Client: The target is a DUF4248 domain-containing protein from Parabacteroides: MKPTTYSMKELSAMYFPHSSIRSAGVQLKRWFVYNKPLMQALTDAGYYNGQKILTPKQVTLVFDYLGEP

The starting antibody Fv is: VH: EVQLVESGGGLVQPGGSLRLSCAASGFTFSSYAMSWVRQAPGKGLEWVSLIRRSGSGTYYADSVKGRFTISRDNSKNTLYLQMNSLRAEDTAVYYCARIEVKRFVHRFDVWGQGTLVTVSS VL: DIQMTQSPSSLSASVGDRVTITCQASQDVYTLLNWYQQKPGKAPKLLIYDASKLHTGVPSRFSGSGSGTDFTFTISSLQPEDIATYYCQQTGFHTFTFGQGTKVEIK

Modelled complex:
Amino acid sequence: MKPTTYSMKELSAMYFPHSSIRSAGVQLKRWFVYNKPLMQALTDAGYYNGQKILTPKQVTLVFDYLGEP
Amino acid sequence: EVQLVESGGGLVQPGGSLRLSCAASGFTFSSYAMSWVRQAPGKGLEWVSLIRRSGSGTYYADSVKGRFTISRDNSKNTLYLQMNSLRAEDTAVYYCARIEVKRFVHRFDVWGQGTLVTVSS
Amino acid sequence: DIQMTQSPSSLSASVGDRVTITCQASQDVYTLLNWYQQKPGKAPKLLIYDASKLHTGVPSRFSGSGSGTDFTFTISSLQPEDIATYYCQQTGFHTFTFGQGTKVEIK
Repeated sequence: MKPTTYSMKELSAMYFPHSSIRSAGVQLKRWFVYNKPLMQALTDAGYYNGQKILTPKQVTLVFDYLGEP
Repeated sequence: EVQLVESGGGLVQPGGSLRLSCAASGFTFSSYAMSWVRQAPGKGLEWVSLIRRSGSGTYYADSVKGRFTISRDNSKNTLYLQMNSLRAEDTAVYYCARIEVKRFVHRFDVWGQGTLVTVSS
Repeated sequence: DIQMTQSPSSLSASVGDRVTITCQASQDVYTLLNWYQQKPGKAPKLLIYDASKLHTGVPSRFSGSGSGTDFTFTISSLQPEDIATYYCQQTGFHTFTFGQGTKVEIK
């Protein structure tokens, strides 16, 4: 896996390819909230509610905790 | 062949400590999350702890939180469980398990043979 | 924490019978539920993941279904080698709780 930036929209579509754009976004954010250690790690890496584009470090954390899509 | 081998079990008095190890071979250890699962004699499976592939994410059952610490050394292909303040109810066979995580799904797909920890006066 | 309740705690059935075990989660776990087989003195073996997906090498007489809180595990035609204890496990949250187990015997 190669770290790169992804938007929340892009990540959501990768994890939920059969959902609408809006539903995919809601579902992914719900998974962030459910995984408290992931949310803490993202926050330590500068993540904030409403962030639209994730840094490569934040993307690597998402893939580490949730698995690659 | 994919293999997990636990070690470090034994007899310990209440309040004592033990460190369990799980040696991994036959796969890329750093690509998998890992877990400890225990089973008291004659009882069911109890999940104990899980660590993400990077080592940064750790999870604990309430029954062991604050007393047990999961860790890993990816350069040595080894998973650890440091068990402190041991109690009689911690007596169990301790299994390590490999976890494939993909798109939220966690498959505990490879298990070791287990190591027995007995906590007794 | 999520509680996982299996039913029944034990059962006896004849070779060839259809066997059904249920697992109920105290909260919605989506499809994130696994089933394991454990024979005496052995480590558990993964049979079913993601509620209904068959793990590699597992015979097709084993199946799973359900989502949310109610899950079913089925052996379509019980074989002598299926004597074991079966466990469900939720993996949908930051804990990974097992059910208490169901002991399956032949008779």

Where do they meet?

Consultant: At the target's helical residues Y15, W31, Y34, K36, P37 and F63 to L66, and its loop residues F16, P17, N35 and G67 to P69. Numbering is sequential along each chain. All structures and effects here are computed rather than measured. Each trial is compared with the template, the best design so far.

Client: Heavy-chain H106, in CDR-H3, grazes target Y65. How does H106Y compare with the start?

Consultant: It is predicted to bind better and becomes the template. The longer tyrosine hydrogen-bonds to target Y65's backbone, and heavy-chain R52, Y59 and K102 gain hydrogen bonds too, probably steadying the loops.

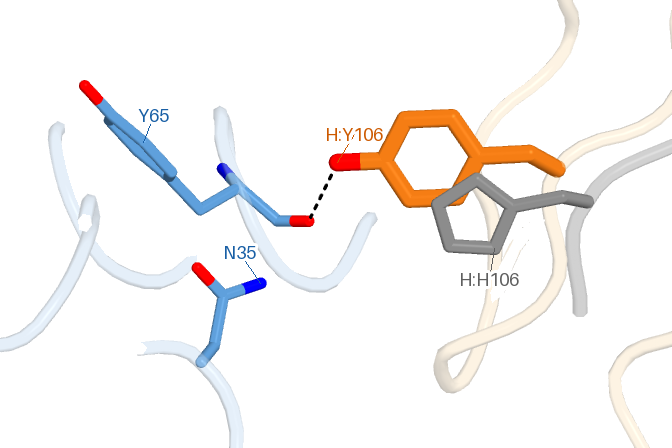
Heavy-chain H106Y near target N35 and Y65, with the old side chain gray, the new orange and target residues blue. Each close-up shows one of several predicted models, with close polar atoms joined by dashes; the text goes by what most predictions agree on, which may be fewer bonds.

Client: Heavy-chain R53 forms salt bridges with target D64 and E68; light-chain L32 rests against target W31. True or false: R53K with L32F strengthens binding.

Consultant: False; predicted binding is far weaker. Both keep some packing, but the salt bridges vanish. Lysine may be unable to span two carboxylates as arginine does.

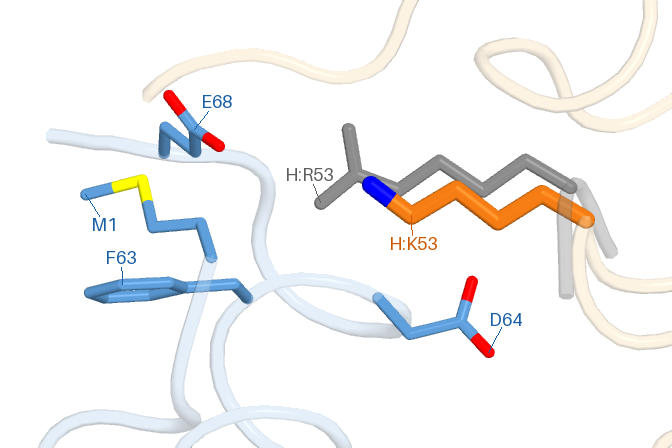
Heavy-chain R53K with target M1, F63, D64 and E68.

Client: Light-chain Y30 and F93 both lie against target Y34. Does Y30F with F93G strengthen the hold?

Consultant: No, predicted binding stays roughly level. Glycine hardly reaches Y34, while F30 touches both Y34 and target W31, perhaps compensating.

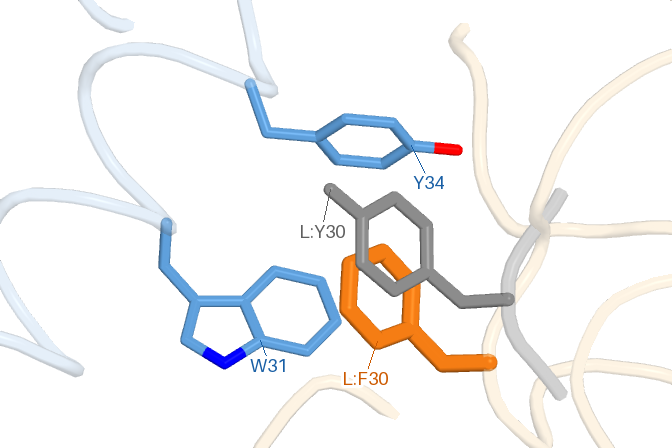
Light-chain Y30F with target W31 and Y34.

Client: Heavy-chain R52 contacts target D64 and Y65; heavy-chain F104 nestles among target Y15, F16, W31 and L66. Is R52K with F104L tighter or looser?

Consultant: Far looser, by prediction. Lysine drops a hydrogen bond to D64's backbone, leucine loses Y15 and F16, and heavy-chain K102 and R103 each lose a hydrogen bond. Either substitution could be responsible.

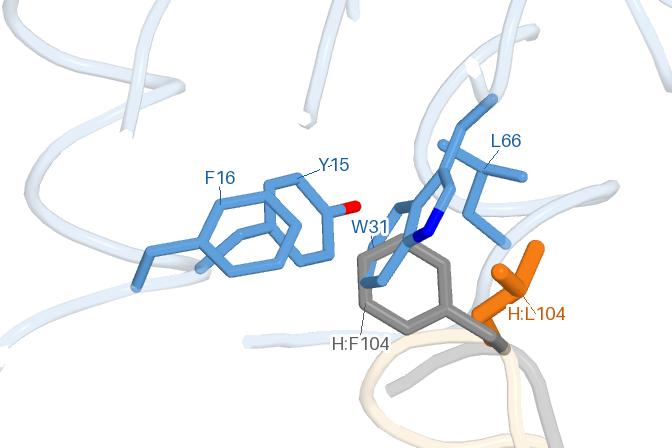
Heavy-chain F104L with target Y15, F16, W31 and L66.

Client: At the same positions tried earlier, how does heavy-chain F104N with light-chain F93M compare?

Consultant: It is predicted to outperform the template and replaces it. Asparagine also loses target Y15 and F16, so those contacts seem dispensable, and methionine leaves target Y34. Heavy-chain V101 gains a backbone hydrogen bond with target E68, which may help, though other contacts disappear.

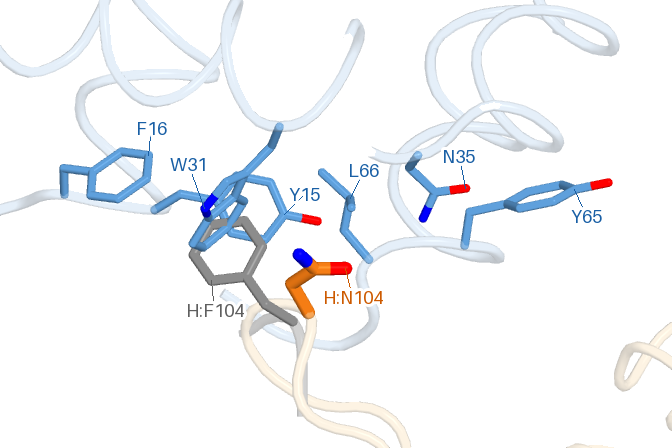
Heavy-chain F104N with target Y15, F16, W31, N35, Y65 and L66.

Client: Heavy-chain R52 lies against target D64 and Y65; light-chain G92 brushes target Y34. True or false: R52S with G92Y improves binding.

Consultant: False; modelled binding weakens. Heavy-chain serines 52, 54 and 56 hydrogen-bond to D64, and the tyrosine meets Y34. Serine may be too small to cover Y65.

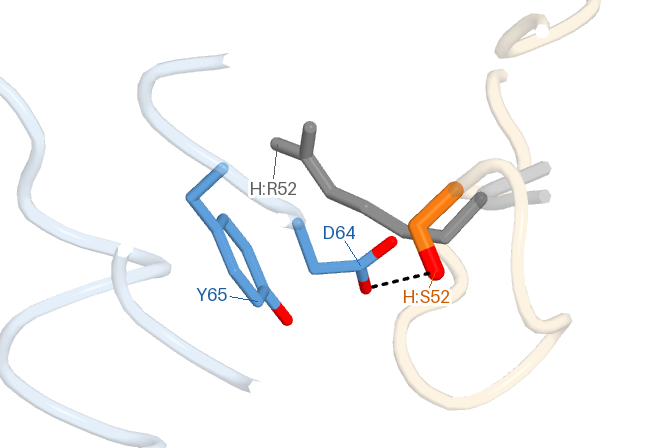
Heavy-chain R52S with target D64 and Y65.

Client: Heavy-chain S54 skims target D64; heavy-chain Y59 touches target P37 and hydrogen-bonds to target Y65. Does S54R with Y59L help?

Consultant: No, predicted binding gets weaker. Arginine gains a D64 salt bridge and touches target T60, but leucine loses the hydrogen bond and heavy-chain R52 leaves D64, losses that may outweigh the gain.

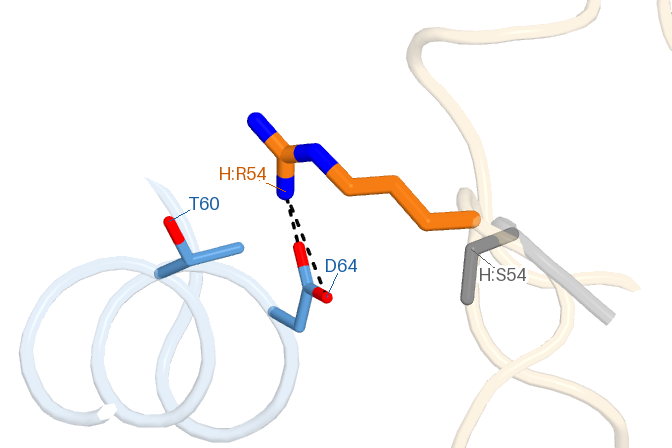
Heavy-chain S54R with target T60 and D64.

Client: Heavy-chain R53, V101 and Y106 hold the target's D64 to E68 stretch; light-chain Y30 touches target Y34. Is R53E, V101S, Y106P and Y30H together tighter or looser?

Consultant: Far looser in the prediction, with no reliable placement. Glutamate could repel D64 and proline could distort CDR-H3, but their effects cannot be separated.

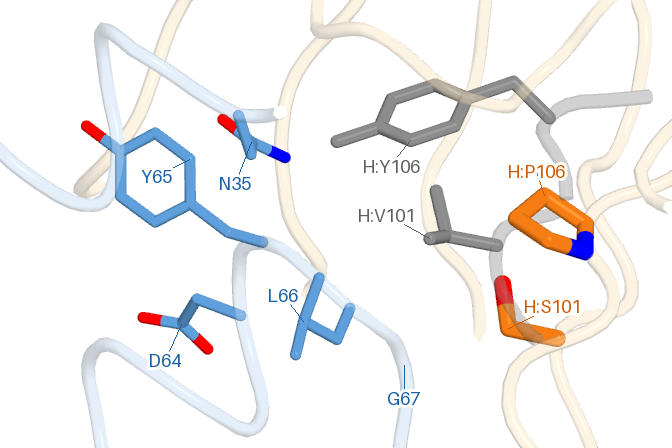
Heavy-chain V101S and Y106P with target N35 and D64 to G67.

Client: Heavy-chain R53 pairs with target D64, and N104 touches target W31 and L66. Light-chain G92 grazes target Y34, while D28 makes no lasting contact. How does R53K, N104I, D28L and G92L compare?

Consultant: It is predicted to fall far short. I104 and L92 add hydrophobic contacts, L28 adds none, and heavy-chain R52 takes over the salt bridge. Lysine's near departure from D64 and heavy-chain V101's lost bond to target E68 plausibly matter more.

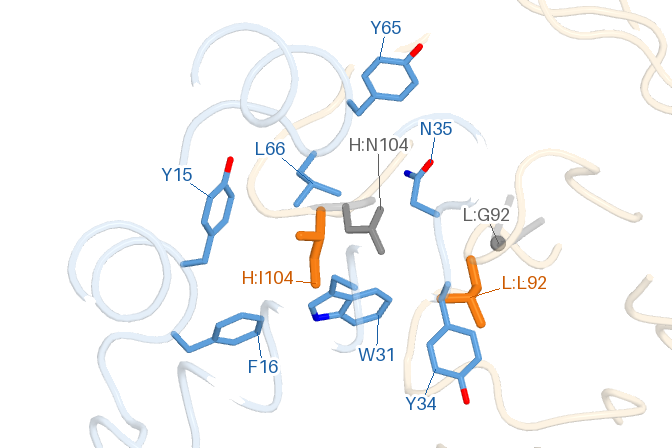
Heavy-chain N104I and light-chain G92L with target Y15, F16, W31, Y34, N35, Y65 and L66.

Client: Heavy-chain N104 shares a backbone hydrogen bond with target L66; light-chain H94 touches target P37. True or false: N104V with H94K strengthens binding.

Consultant: False; predicted binding drops sharply, and the pose is uncertain, so contacts offer no explanation.

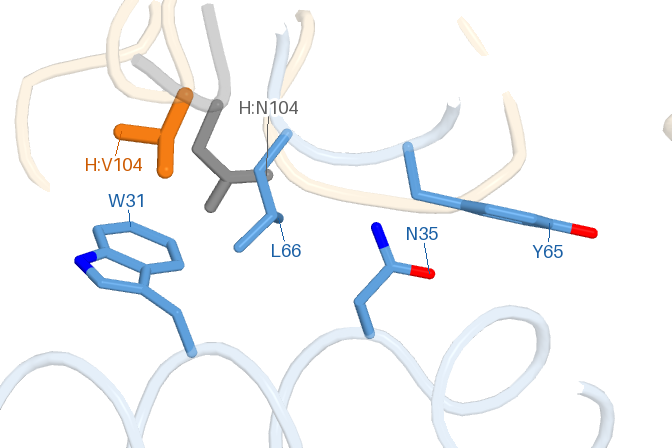
Heavy-chain N104V with target W31, N35, Y65 and L66.

Client: Heavy-chain R52 still covers target D64 and Y65; heavy-chain S56 has no stable contact. Does R52L with S56D tighten the hold?

Consultant: Yes, in the prediction, and both carry forward. Leucine keeps the packing, aspartate makes no lasting contact, and heavy-chain S54 gains a hydrogen bond to D64. Position 52 seems to need bulk more than charge.

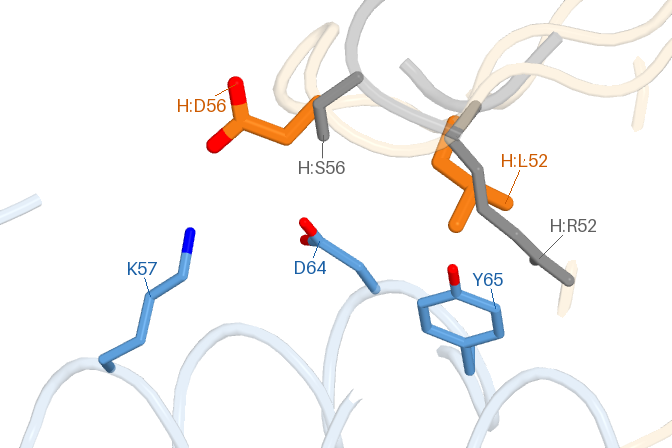
Heavy-chain R52L and S56D with target K57, D64 and Y65.

Client: Heavy-chain R53 bridges target D64 and E68, R103 grips target Y15, W31 and P69, and N104 now hydrogen-bonds to target N35. Light-chain H94 touches target P37 and Y65. Is R53K, R103L, N104S and H94W tighter or looser?

Consultant: Much looser, as modelled. Tryptophan adds contact with N35, but lysine bridges only E68, leucine loses Y15 and P69, and serine loses N35. Backbone bonds to E68 also vanish, so the polar network probably unravels.

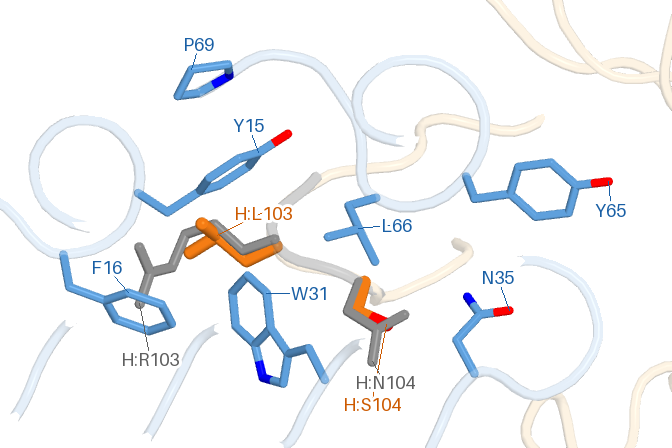
Heavy-chain R103L and N104S with target Y15, F16, W31, N35, Y65, L66 and P69.

Client: Light-chain G92 scarcely meets target Y34. How does G92Y alone compare?

Consultant: Predicted affinity closely matches the template, which stays. Tyrosine settles against Y34, but heavy-chain D56 nears the like-charged target D64, possibly offsetting that. This points to R52S behind the earlier pair's decline.

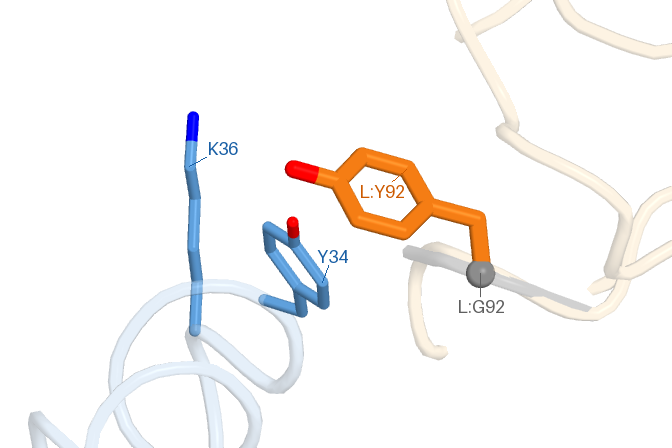
Light-chain G92Y with target Y34 and K36.

Client: Heavy-chain R53 has its two salt bridges, and heavy-chain Y106 bonds to target Y65's backbone. True or false: R53N with Y106T improves binding.

Consultant: False; computed binding is far weaker. Neutral asparagine only grazes target D64, and threonine is probably too short to reach Y65.

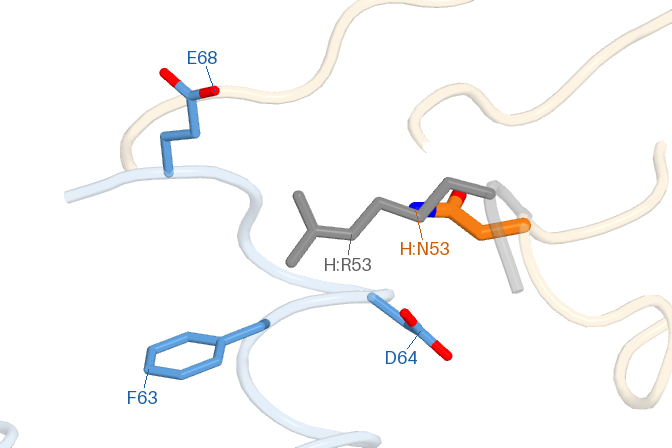
Heavy-chain R53N with target F63, D64 and E68.

Client: Heavy-chain V101 and Y106 bond to the backbone of target E68 and Y65, respectively. Does V101P with Y106P strengthen binding?

Consultant: No, predicted binding weakens greatly, without a dependable pose. Proline lacks a backbone NH and restricts loop shape, which may disrupt CDR-H3.

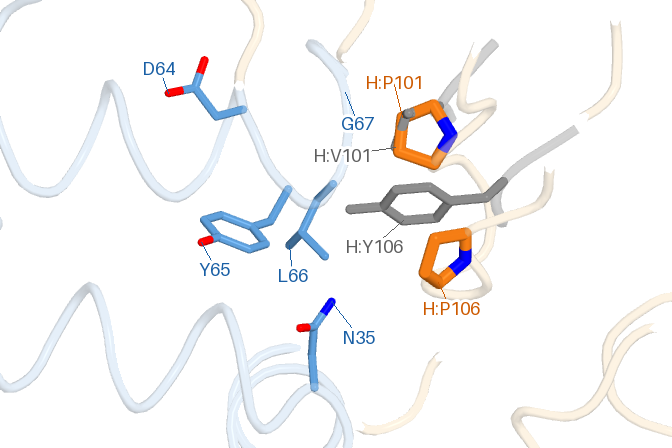
Heavy-chain V101P and Y106P with target N35 and D64 to G67.

Client: Heavy-chain L52 sits against target D64 and Y65. Is L52Y tighter or looser?

Consultant: Neither; predicted affinity is similar, and leucine stays. Tyrosine touches the same residues, so the ring apparently adds little.

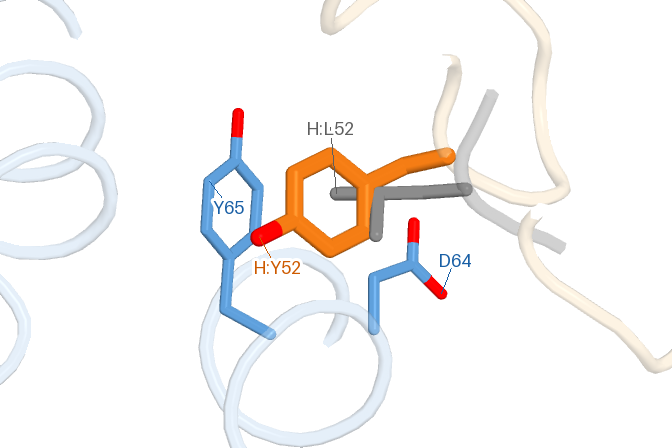
Heavy-chain L52Y with target D64 and Y65.

Client: Heavy-chain V101 rests on target L66 and G67. Light-chain L32 has no lasting contact, G92 grazes target Y34, and H94 touches target P37 and Y65. How does V101I, L32Y, G92Y and H94T compare?

Consultant: It is predicted to bind better and becomes the template. Isoleucine keeps valine's contacts, both tyrosines meet Y34, threonine retains only P37, and heavy-chain Y106 gains a hydrogen bond to target N35. Enclosing Y34 may help, although G92Y alone makes little difference.

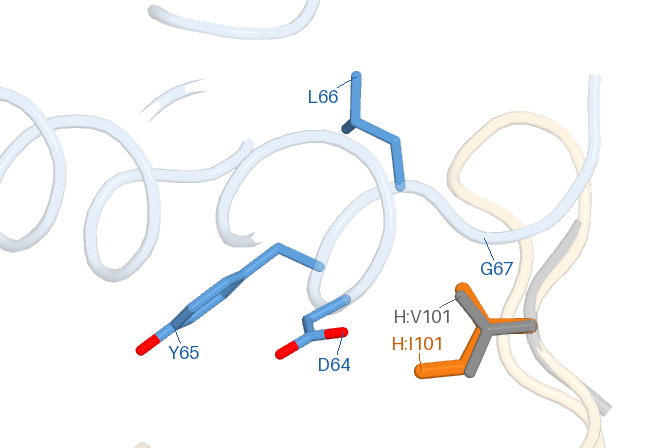
Heavy-chain V101I with target D64 to G67.

Client: Heavy-chain S30 has no stable contact, L52 touches target Y65, and I101 covers target L66 and G67. Light-chain T94 touches target P37. True or false: S30Y, L52M, I101H and T94L together strengthen binding.

Consultant: False; predicted binding is far weaker. Histidine adds hydrogen bonds to the backbone of target D64 and Y65, methionine and leucine add packing, and tyrosine stays clear. Heavy-chain Y106 loses its bond to target N35, but the contacts hardly explain so large a drop.

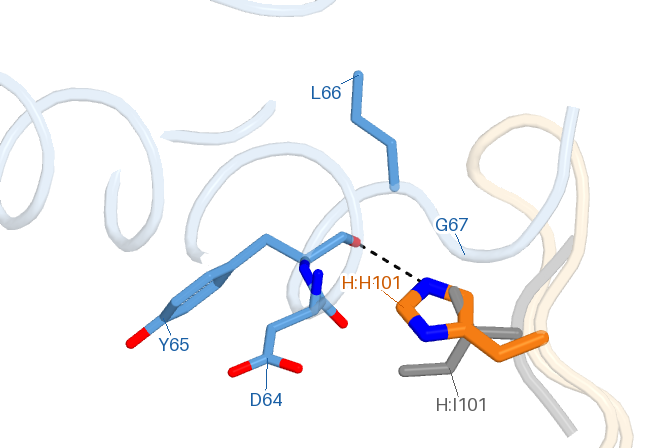
Heavy-chain I101H with target D64 to G67.

Client: Which design is best overall?

Consultant: The one carrying heavy-chain R52L, S56D, V101I, F104N and H106Y with light-chain L32Y, G92Y, F93M and H94T. It has a confidently modelled interface and is predicted to bind far better than the start: VH: EVQLVESGGGLVQPGGSLRLSCAASGFTFSSYAMSWVRQAPGKGLEWVSLILRSGDGTYYADSVKGRFTISRDNSKNTLYLQMNSLRAEDTAVYYCARIEIKRNVYRFDVWGQGTLVTVSS VL: DIQMTQSPSSLSASVGDRVTITCQASQDVYTYLNWYQQKPGKAPKLLIYDASKLHTGVPSRFSGSGSGTDFTFTISSLQPEDIATYYCQQTYMTTFTFGQGTKVEIK

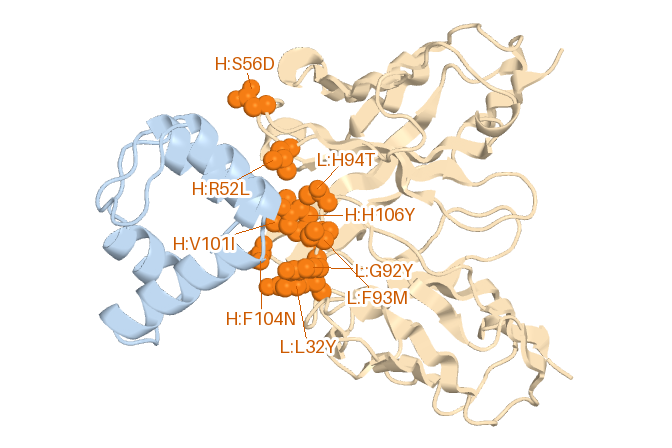
The final complex, target pale blue and binder pale orange, with side chains that differ from the start as orange spheres.

Client: What does this target want?

Consultant: The predictions favor heavy-chain R53 bridging target D64 and E68, and backbone pairing of heavy-chain 101, 103 and 104 with target L66 and E68. Among heavy-chain side chains, they favor valine or isoleucine at 101, R103 against target Y15 and P69, N104 bonding to target N35, tyrosines at 59 and 106 bonding to target Y65, and leucine or tyrosine at 52 covering Y65. In the light chain, they favor aromatics at 30, 32 and 92 around target Y34.

They disfavor replacing heavy-chain R53, even with lysine, shrinking heavy-chain 52 to serine, and putting prolines in CDR-H3 or aliphatic residues at heavy-chain 104. Most of these preferences are inferred from combined substitutions, and extra contacts alone do not guarantee better predicted binding.